The target is a DUF2384 domain-containing protein from Acetobacteraceae, possibly a single domain of it.

Target sequence: MYPVTVAKVAAALGGTRTLGAVPSTVGELAEAVAHGLPRGVVREIAANAAPRGKEARQVVADLVVSPATLKRNERLSPSASERAERLARVVALAQQALGDADQARIWLNEPHSLLDGRQPIHVAATDLGARQVERILVNIEYGLPI

Starting antibody Fv, numbered sequentially along each chain: VH: EVQLVESGGGLVQPGGSLRLSCAASEFTISDYGMSWVRQAPGKGLEWVSVILYGDRTLYADSVKGRFTISRDNSKNTLYLQMNSLRAEDTGVYYCARAAASDPSYWGQGTLVTVSS VL: DIQMTQSPSSLSASVGDRVTITCQASQDKVKFFNWYQQKPGKAPKLLIFDTSNLQTGVPSRFSASGSGTDFTFTISSLQPEDIATYYCHQISRNSRTFGQGTRLEIK

The two are predicted to dock like this:
Amino acid sequence: MYPVTVAKVAAALGGTRTLGAVPSTVGELAEAVAHGLPRGVVREIAANAAPRGKEARQVVADLVVSPATLKRNERLSPSASERAERLARVVALAQQALGDADQARIWLNEPHSLLDGRQPIHVAATDLGARQVERILVNIEYGLPI
Amino acid sequence: EVQLVESGGGLVQPGGSLRLSCAASEFTISDYGMSWVRQAPGKGLEWVSVILYGDRTLYADSVKGRFTISRDNSKNTLYLQMNSLRAEDTGVYYCARAAASDPSYWGQGTLVTVSS
Amino acid sequence: DIQMTQSPSSLSASVGDRVTITCQASQDKVKFFNWYQQKPGKAPKLLIFDTSNLQTGVPSRFSASGSGTDFTFTISSLQPEDIATYYCHQISRNSRTFGQGTRLEIK
């Protein structure tokens, strides 16, 4: 099951200001991803996921798309949009599980022993890695052993 | 071995306050969800409150606004501040570590009696 | 809070009998579901977690199943040491609740 509401994922992507027409179902979100998300979602993901600072935000932005590609295109490719949605989903789930945006940002950027000492936000850059991060966050949300 | 030891129970008049403590050993309290569960004499178990990772808290409707769960990680101790106590709050209060996929650990309980 | 209705409230059965206890949730929001055994003067003991998984050291005569709002706990062949009160326990995002309990006795 999709672990957070589509509304929370859309908020992590920048909400109405960035997306325009905000998807309300998983199907609508999947269509938006296939069409290509607006390039502004990259800045919104970086703002939500990275530590403060221009350099840290750029590291997270690079997980989605190169700066050169971002400058040239108003919409992300479908593949970059898939990476954006995946990171936004992990960000939204972290915010939900920890109940606080600052705590979520801290957690996403701290090395985690169950991830072989890697940072969750970087592990989530792949589909299998995102599944591992999501499982840990669900356990956190429900007070289960981690 | 993991141990949880409750203290702070006693006799109190309605409207009074008590603070319960639960000292944990052999594990780090901040790594787990921690709960308070109570049991009135001769009655069933009633969940009271849980504190989760990142100090997110939940309360049963019957205690919301009157009880506050907290923990002091430097002392490895869980607390329950109980205000505006009522006769129906009488019971044995257990602290417990979350149980969904790990061995369930409960303390011995501490008795709270609320009566005139 | 999600209400848990546990049935029966008490039960008398003979050694070797199959015993069934049920719990029903007032809302379909349960994420994790557990079963506990409590003997007089003792803290509760976890028997089954996450709907159907036996805790380490729990005999195979204990089993459970369920989904949505309906959950079932079974002792396939009752033993004298199974005399206890049994509780179901739901965990959802915003609440955790126990059933009222089932007191199990030997005839």

All structures and binding changes described here were predicted by computation, and none was checked by measurement.

## Trial 1: heavy 33 and 53, light 93

The starting design, as the first parent, received three swaps: G to S at heavy position 33, Y to Q at heavy 53 and R to Y at light 93. Heavy G33 had grazed target G143, heavy Y53 had rested against target L98 and I140, and light R93 had formed a salt bridge with target E141.

The set was predicted to weaken binding and was dropped. The variant could not be placed reliably on the target. Giving up both an aromatic contact and a charge pair was a plausible cause, though their effects could not be separated.

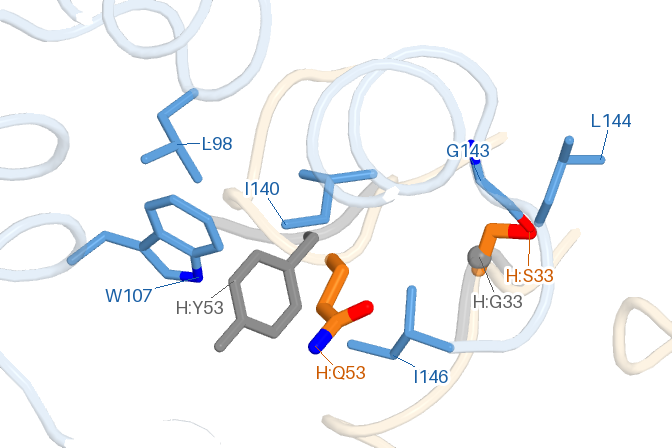
Heavy Y53Q and G33S are shown with target L98, I140 and G143, with old side chains gray, new ones orange and target residues blue. Only one of the repeated predictions is pictured each time, with dashes for its possible hydrogen bonds; some don't hold up in repeat predictions, and the text doesn't count them.

## Trial 2: heavy 100 and 102, light 93

The swaps were A to S at heavy position 100, D to A at heavy 102 and R to N at light 93. Heavy A100 had lain against target L144 and heavy D102 against target P145, while light R93 paired with target E141.

The modelled interaction got weaker, and the parent stayed. Again no dependable binding geometry emerged. Asparagine could not replace arginine's charge, and serine put a polar group beside a leucine, so either may have contributed.

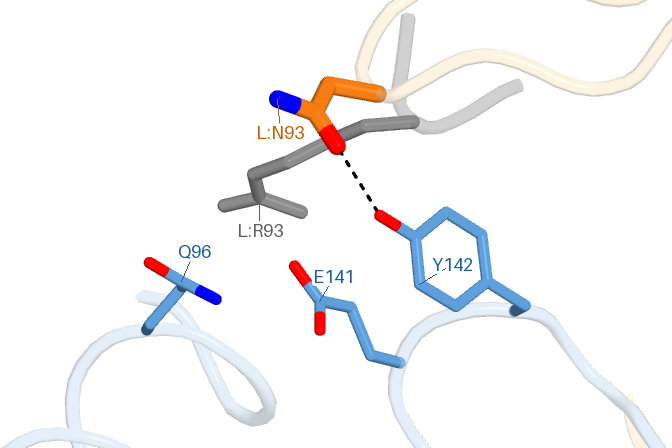
Light R93N is shown with target Q96, E141 and Y142.

## Trial 3: heavy 32

A single swap, Y to L at heavy position 32, replaced a CDR-H1 ring that had leaned on target P145.

Predicted binding was essentially unchanged, and the swap was not kept. Leucine made no consistent contact, while heavy A98 picked up target L144. The tyrosine's contact therefore seemed dispensable or easily offset.

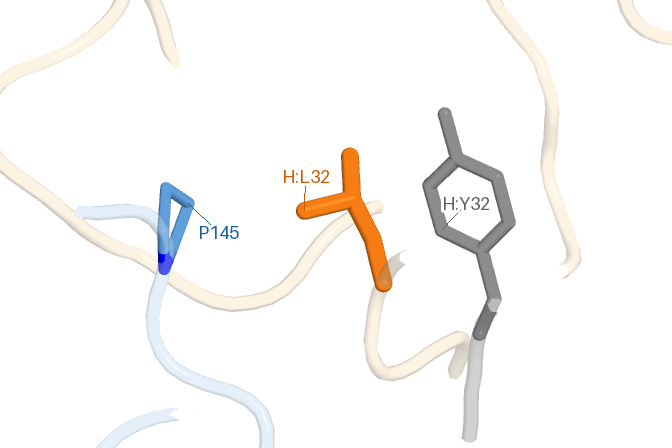
Heavy Y32L is shown with target P145.

## Trial 4: heavy 99 and 101, light 92

This trial combined A to G at heavy position 99, S to E at heavy 101 and S to R at light 92. In CDR-H3, A99 had made no lasting contact and S101 had only brushed target P145. Light S92 had skimmed target Y142.

The combination was predicted to strengthen binding and became the parent. The antibody shifted on the target. Heavy G99 formed a backbone-to-backbone hydrogen bond with target L144, and heavy E101 a salt bridge with target R135, while light R92 remained marginal. Heavy A98 gained target G143, light I91 gained target Y142, and heavy Y32 left target P145. Removing a methyl group may have let the backbones approach, and glutamate complemented the arginine, but neither swap was tested alone.

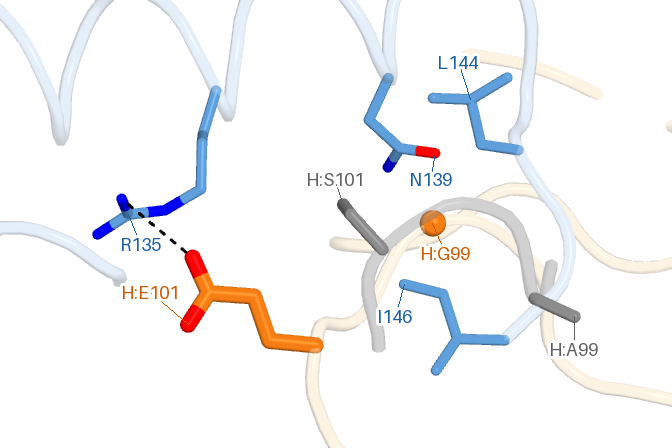
Heavy A99G and S101E are shown with target R135, N139 and L144.

## Trial 5: heavy 52, light 32 and 91

The swaps were L to Y at heavy position 52, F to L at light 32 and I to V at light 91. Heavy L52 had lightly touched target I140 through G143. Light F32 had covered target V138, Y142 and L144, and light I91 had met target Y142, L144 and P145.

A large predicted loss followed, so the parent was retained. The variant had no trustworthy placement. Shrinking both light-chain residues may have loosened the hydrophobic cover over target Y142 and L144, while tyrosine may have crowded heavy 52.

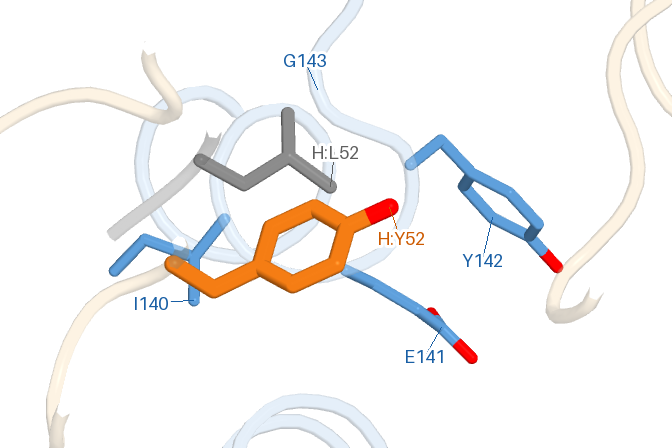
Heavy L52Y is shown with target I140, E141, Y142 and G143.

## Trial 6: light 93

The only swap was R to H at light position 93, the CDR-L3 residue that lay along target E141 and formed a salt bridge with it.

This was expected to reduce affinity sharply and was discarded. The complex could no longer be modelled with confidence. Histidine is shorter and mostly uncharged at neutral pH, so it probably could not sustain the pairing. Made alone, the swap tied the loss to this position.

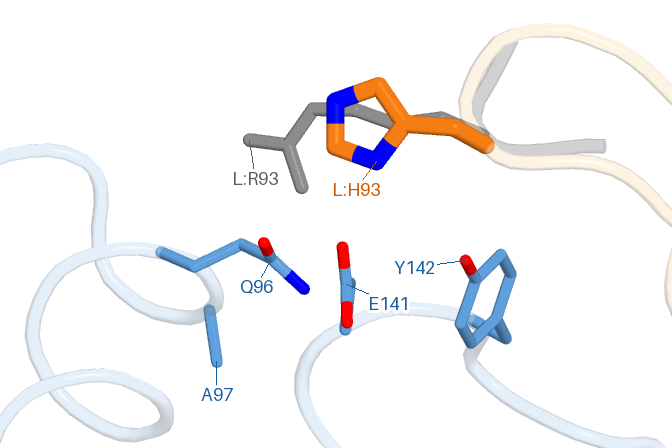
Light R93H is shown with target Q96, A97, E141 and Y142.

## Trial 7: heavy 53, light 31 and 93

The parent received Y to K at heavy position 53, K to W at light 31 and R to K at light 93. Heavy Y53 had sat against target L98, W107 and I140, light K31 against target Y142, and light R93 against target E141.

The swaps were predicted to destabilize the complex and were not adopted. The variant's position was uncertain. Keeping a positive charge at light 93 did not suffice here, although a lysine facing the hydrophobic patch or a bulky tryptophan could equally have been responsible.

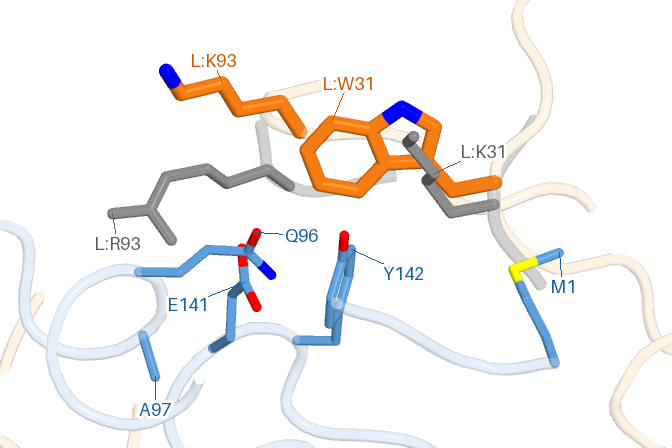
Light K31W and R93K are shown with target M1, E141 and Y142.

## Trial 8: heavy 103

The swap was P to G at heavy position 103, a CDR-H3 residue that had no regular contact with the target.

It was expected to enhance affinity and was carried forward. The glycine itself only grazed target P145. Elsewhere, heavy A100 formed a backbone hydrogen bond with target L144, light Y36 bonded to the backbone of target P145, and light R93 reached target Y142. Heavy D31 lost a hydrogen bond to target S113. The benefit appeared indirect: removing proline's rigid ring probably let the loop settle around the target's terminal residues.

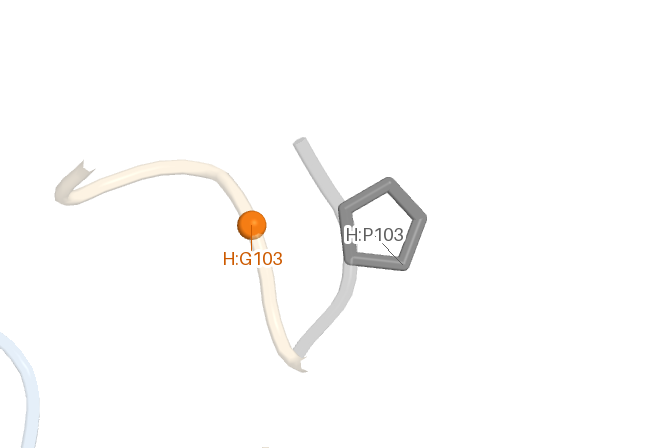
Heavy P103G is shown with no target residue close enough to draw.

## Trial 9: heavy 35 and 97, light 92

The swaps were S to V at heavy position 35, R to P at heavy 97 and R to Y at light 92. Heavy S35 had abutted target I146. Heavy R97 had been at the fringe of target P145 and I146, and light R92 at the fringe of target Y142.

The modelled interaction weakened, leaving the parent in place. Neither new heavy residue held a contact, and light Y92 stayed peripheral. The antibody shifted, gaining heavy-chain contacts with target G143 and P145. However, heavy Y53 lost target W107, heavy A98 lost target G143, and heavy R56 lost its hydrogen bond to the target E141 backbone. A branched residue beside target I146, or a proline at the base of CDR-H3, may have disturbed the fit.

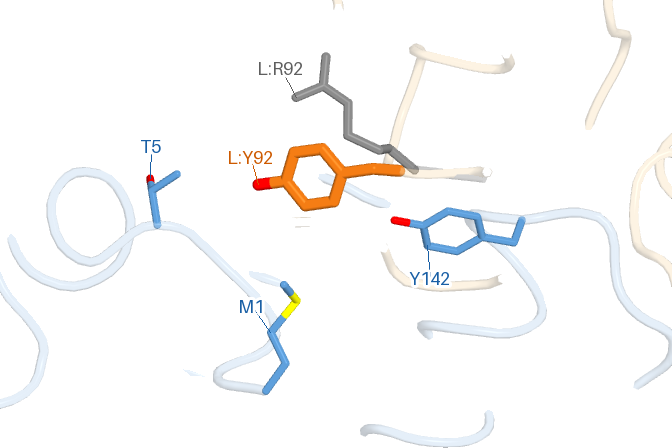
Light R92Y is shown with target M1, T5 and Y142.

## Trial 10: heavy 32, 100 and 104

Three heavy-chain swaps were made: Y to L at position 32, A to I at 100 and S to P at 104. Y32 and S104 had no persistent contacts, and A100 had hydrogen-bonded to target L144, backbone to backbone.

The result was a predicted gain, and this variant became the parent. Heavy I100 lay against target I136 and N139, and heavy P104 against target P145, while heavy L32 stayed out of contact. Heavy L52 gained target Y142, heavy A98 gained target I146, and the heavy G99 backbone bonded to target N139. Heavy W106 left target I146, and light R93 left target Q96 and Y142. Added hydrophobic contact from CDR-H3 was the likeliest explanation, since the swap at 32 had been neutral earlier, but positions 100 and 104 were not separated.

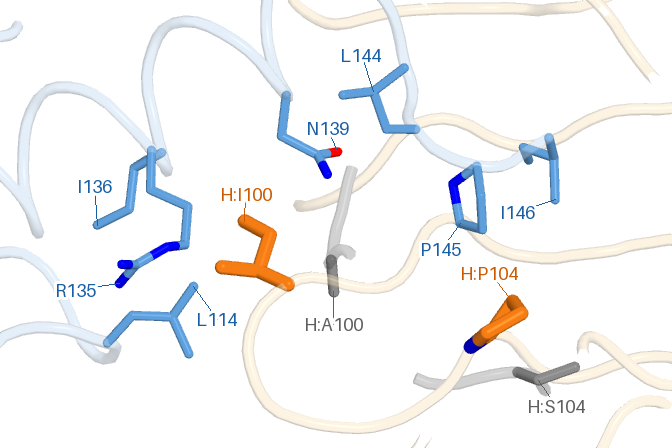
Heavy A100I and S104P are shown with target I136, N139 and P145.

## Trial 11: light 95

The swap was S to T at light position 95, a CDR-L3 residue that had not engaged the target.

The modelled interaction stayed about level, and serine was retained. Threonine did not engage the target either, so its extra methyl group apparently had little to act on.

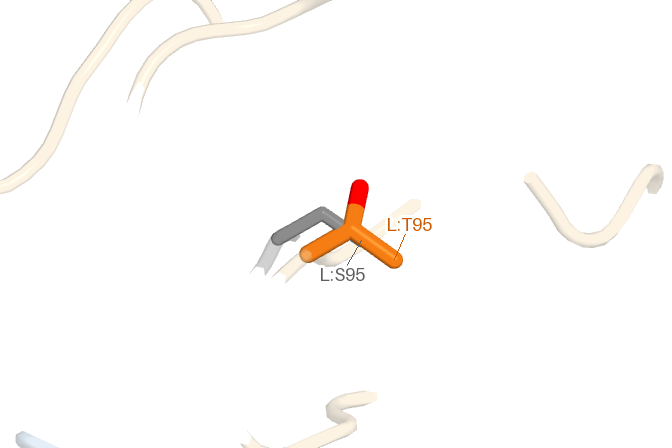
Light S95T is shown with no target residue within drawing range.

## Trial 12: heavy 35, 52 and 99

The heavy chain took S to W at position 35, L to K at 52 and G to Y at 99. S35 had touched target I146 and L52 target Y142, while the G99 backbone had bonded to target N139 and L144.

The set was predicted to weaken binding greatly and was rejected. No convincing arrangement of the complex was found. Large rings replacing small, closely fitted residues probably obstructed the target's terminal segment, and lysine may have suited target Y142 less well than leucine.

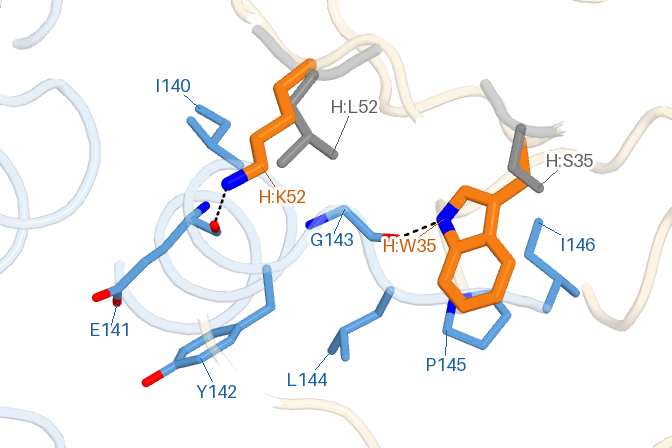
Heavy L52K and S35W are shown with target Y142, L144 and I146.

## Trial 13: light 94

This trial made one swap, N to D at light position 94, where asparagine had formed no stable contact.

Expected affinity hardly moved, and the parent stayed. Aspartate also remained clear of the target, which probably explained why the added charge mattered little.

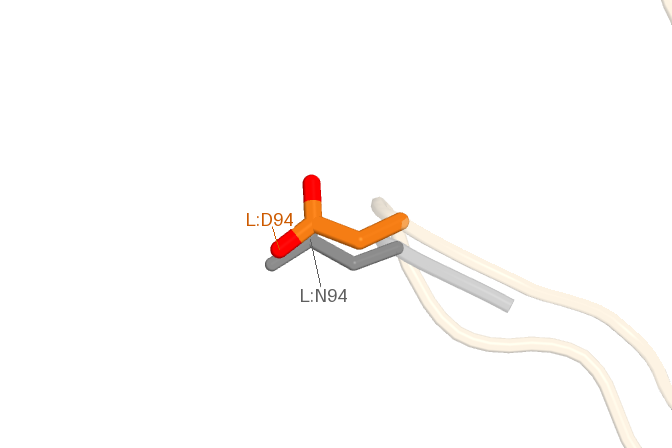
Light N94D is shown with no target residue near enough to appear.

## Trial 14: heavy 101, light 89 and 93

The swaps were E to V at heavy position 101, H to F at light 89 and R to N at light 93. Heavy E101 by then only brushed target L114 and Q132. Light H89 had bonded to the target P145 backbone and touched target I146, and light R93 still paired with target E141.

Together they were expected to reduce affinity and were dropped. Heavy V101 remained marginal. Light F89 kept target I146 but could not make the hydrogen bond, and light N93 bonded to target Y142 in place of the salt bridge. Heavy D31 and G33 gained backbone bonds to target N139 and heavy A98 moved from target I146 to L144, while heavy S35 lost target I146 and heavy Y53 lost target W107. The new contacts apparently did not make up for the light chain's lost polar anchors.

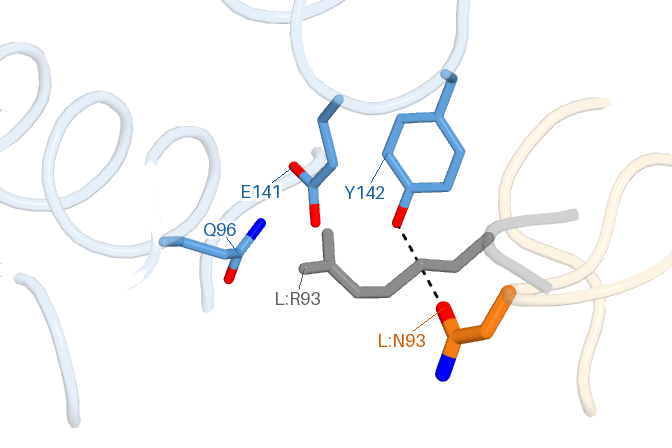
Light R93N is shown with target Q96, E141 and Y142.

## Trial 15: heavy 99

The single swap was G to V at heavy position 99, whose backbone had hydrogen-bonded to target N139 and L144.

Valine was predicted to destabilize the complex, so glycine stayed. Both bonds disappeared, leaving glancing contact with target L144 and P145. Heavy I100 moved from target I136 and N139 to L144, and heavy W106 replaced heavy A98 against target I146. A side chain here probably prevented the close backbone approach, consistent with the bonds also being absent with the original alanine.

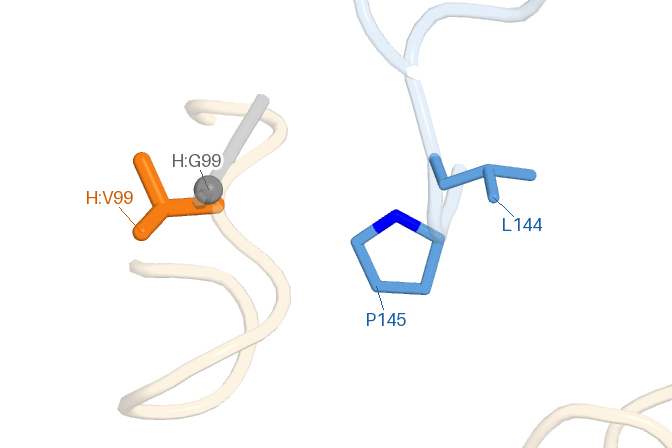
Heavy G99V is shown with target L144 and P145.

## Trial 16: heavy 33 and 53, light 91

The swaps were G to A at heavy position 33, Y to D at heavy 53 and I to E at light 91. Heavy G33 had skimmed target I146, and heavy Y53 had covered target L98, W107 and I140. Light I91 had contacted target Y142, L144, P145 and I146.

The modelled interaction became much weaker, and the variant was set aside. Heavy D53 kept only target I140, and light E91 only target L144. Heavy A33 met target G143 and CDR-H3 gained contacts with target P145 and I146, but heavy S35, L52 and A98 each lost a partner. Placing carboxylates against hydrophobic surfaces probably cost both packing and hydration, though the swaps' shares were unresolved.

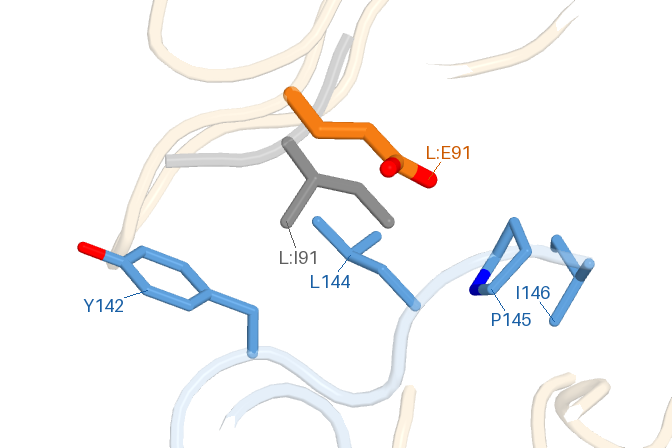
Light I91E is shown with target Y142, L144, P145 and I146.

## What the predictions favored

The best design came from trial 10. It carried heavy L32, G99, I100, E101, G103 and P104 with light R92, had a confidently modelled interface, and was predicted to bind far more strongly than the start.

Final sequence: VH: EVQLVESGGGLVQPGGSLRLSCAASEFTISDLGMSWVRQAPGKGLEWVSVILYGDRTLYADSVKGRFTISRDNSKNTLYLQMNSLRAEDTGVYYCARAGIEDGPYWGQGTLVTVSS VL: DIQMTQSPSSLSASVGDRVTITCQASQDKVKFFNWYQQKPGKAPKLLIFDTSNLQTGVPSRFSASGSGTDFTFTISSLQPEDIATYYCHQIRRNSRTFGQGTRLEIK

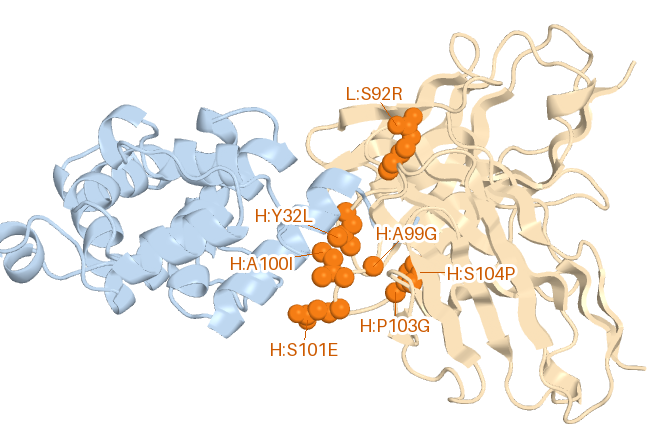
The whole final complex is shown with the target pale blue, the binder pale orange and side chains that differ from the start as orange spheres.

The predictions favored enclosing target E141 through I146, at the end of the sequence shown. Hydrophobic light F32 and I91 covered target Y142 and L144, with heavy L52 also against Y142. Small heavy S35, A96 and A98 lined target I146. Hydrogen-bond donors at light N34, Y36, H89 and R96 and at heavy R56 held the segment's backbone.

Beside it, the models favored arginine at light 93 for target E141 and an aromatic residue at heavy 53 for target L98, W107 and I140. Every variant that changed either was predicted to bind more weakly, although only light R93H was tested alone. In CDR-H3, glycine was preferred at 99 and 103, each supported by a single swap, while isoleucine at 100 and proline at 104 were favored as part of a set.

The predictions argued against adding bulk at heavy 35 or 99, putting charges at heavy 53 or light 91, shrinking the light chain's hydrophobic cover, and removing its polar anchors. Most of those warnings rested on combined swaps. Heavy 32 and light 94 and 95 tolerated the swaps tried, with little predicted effect.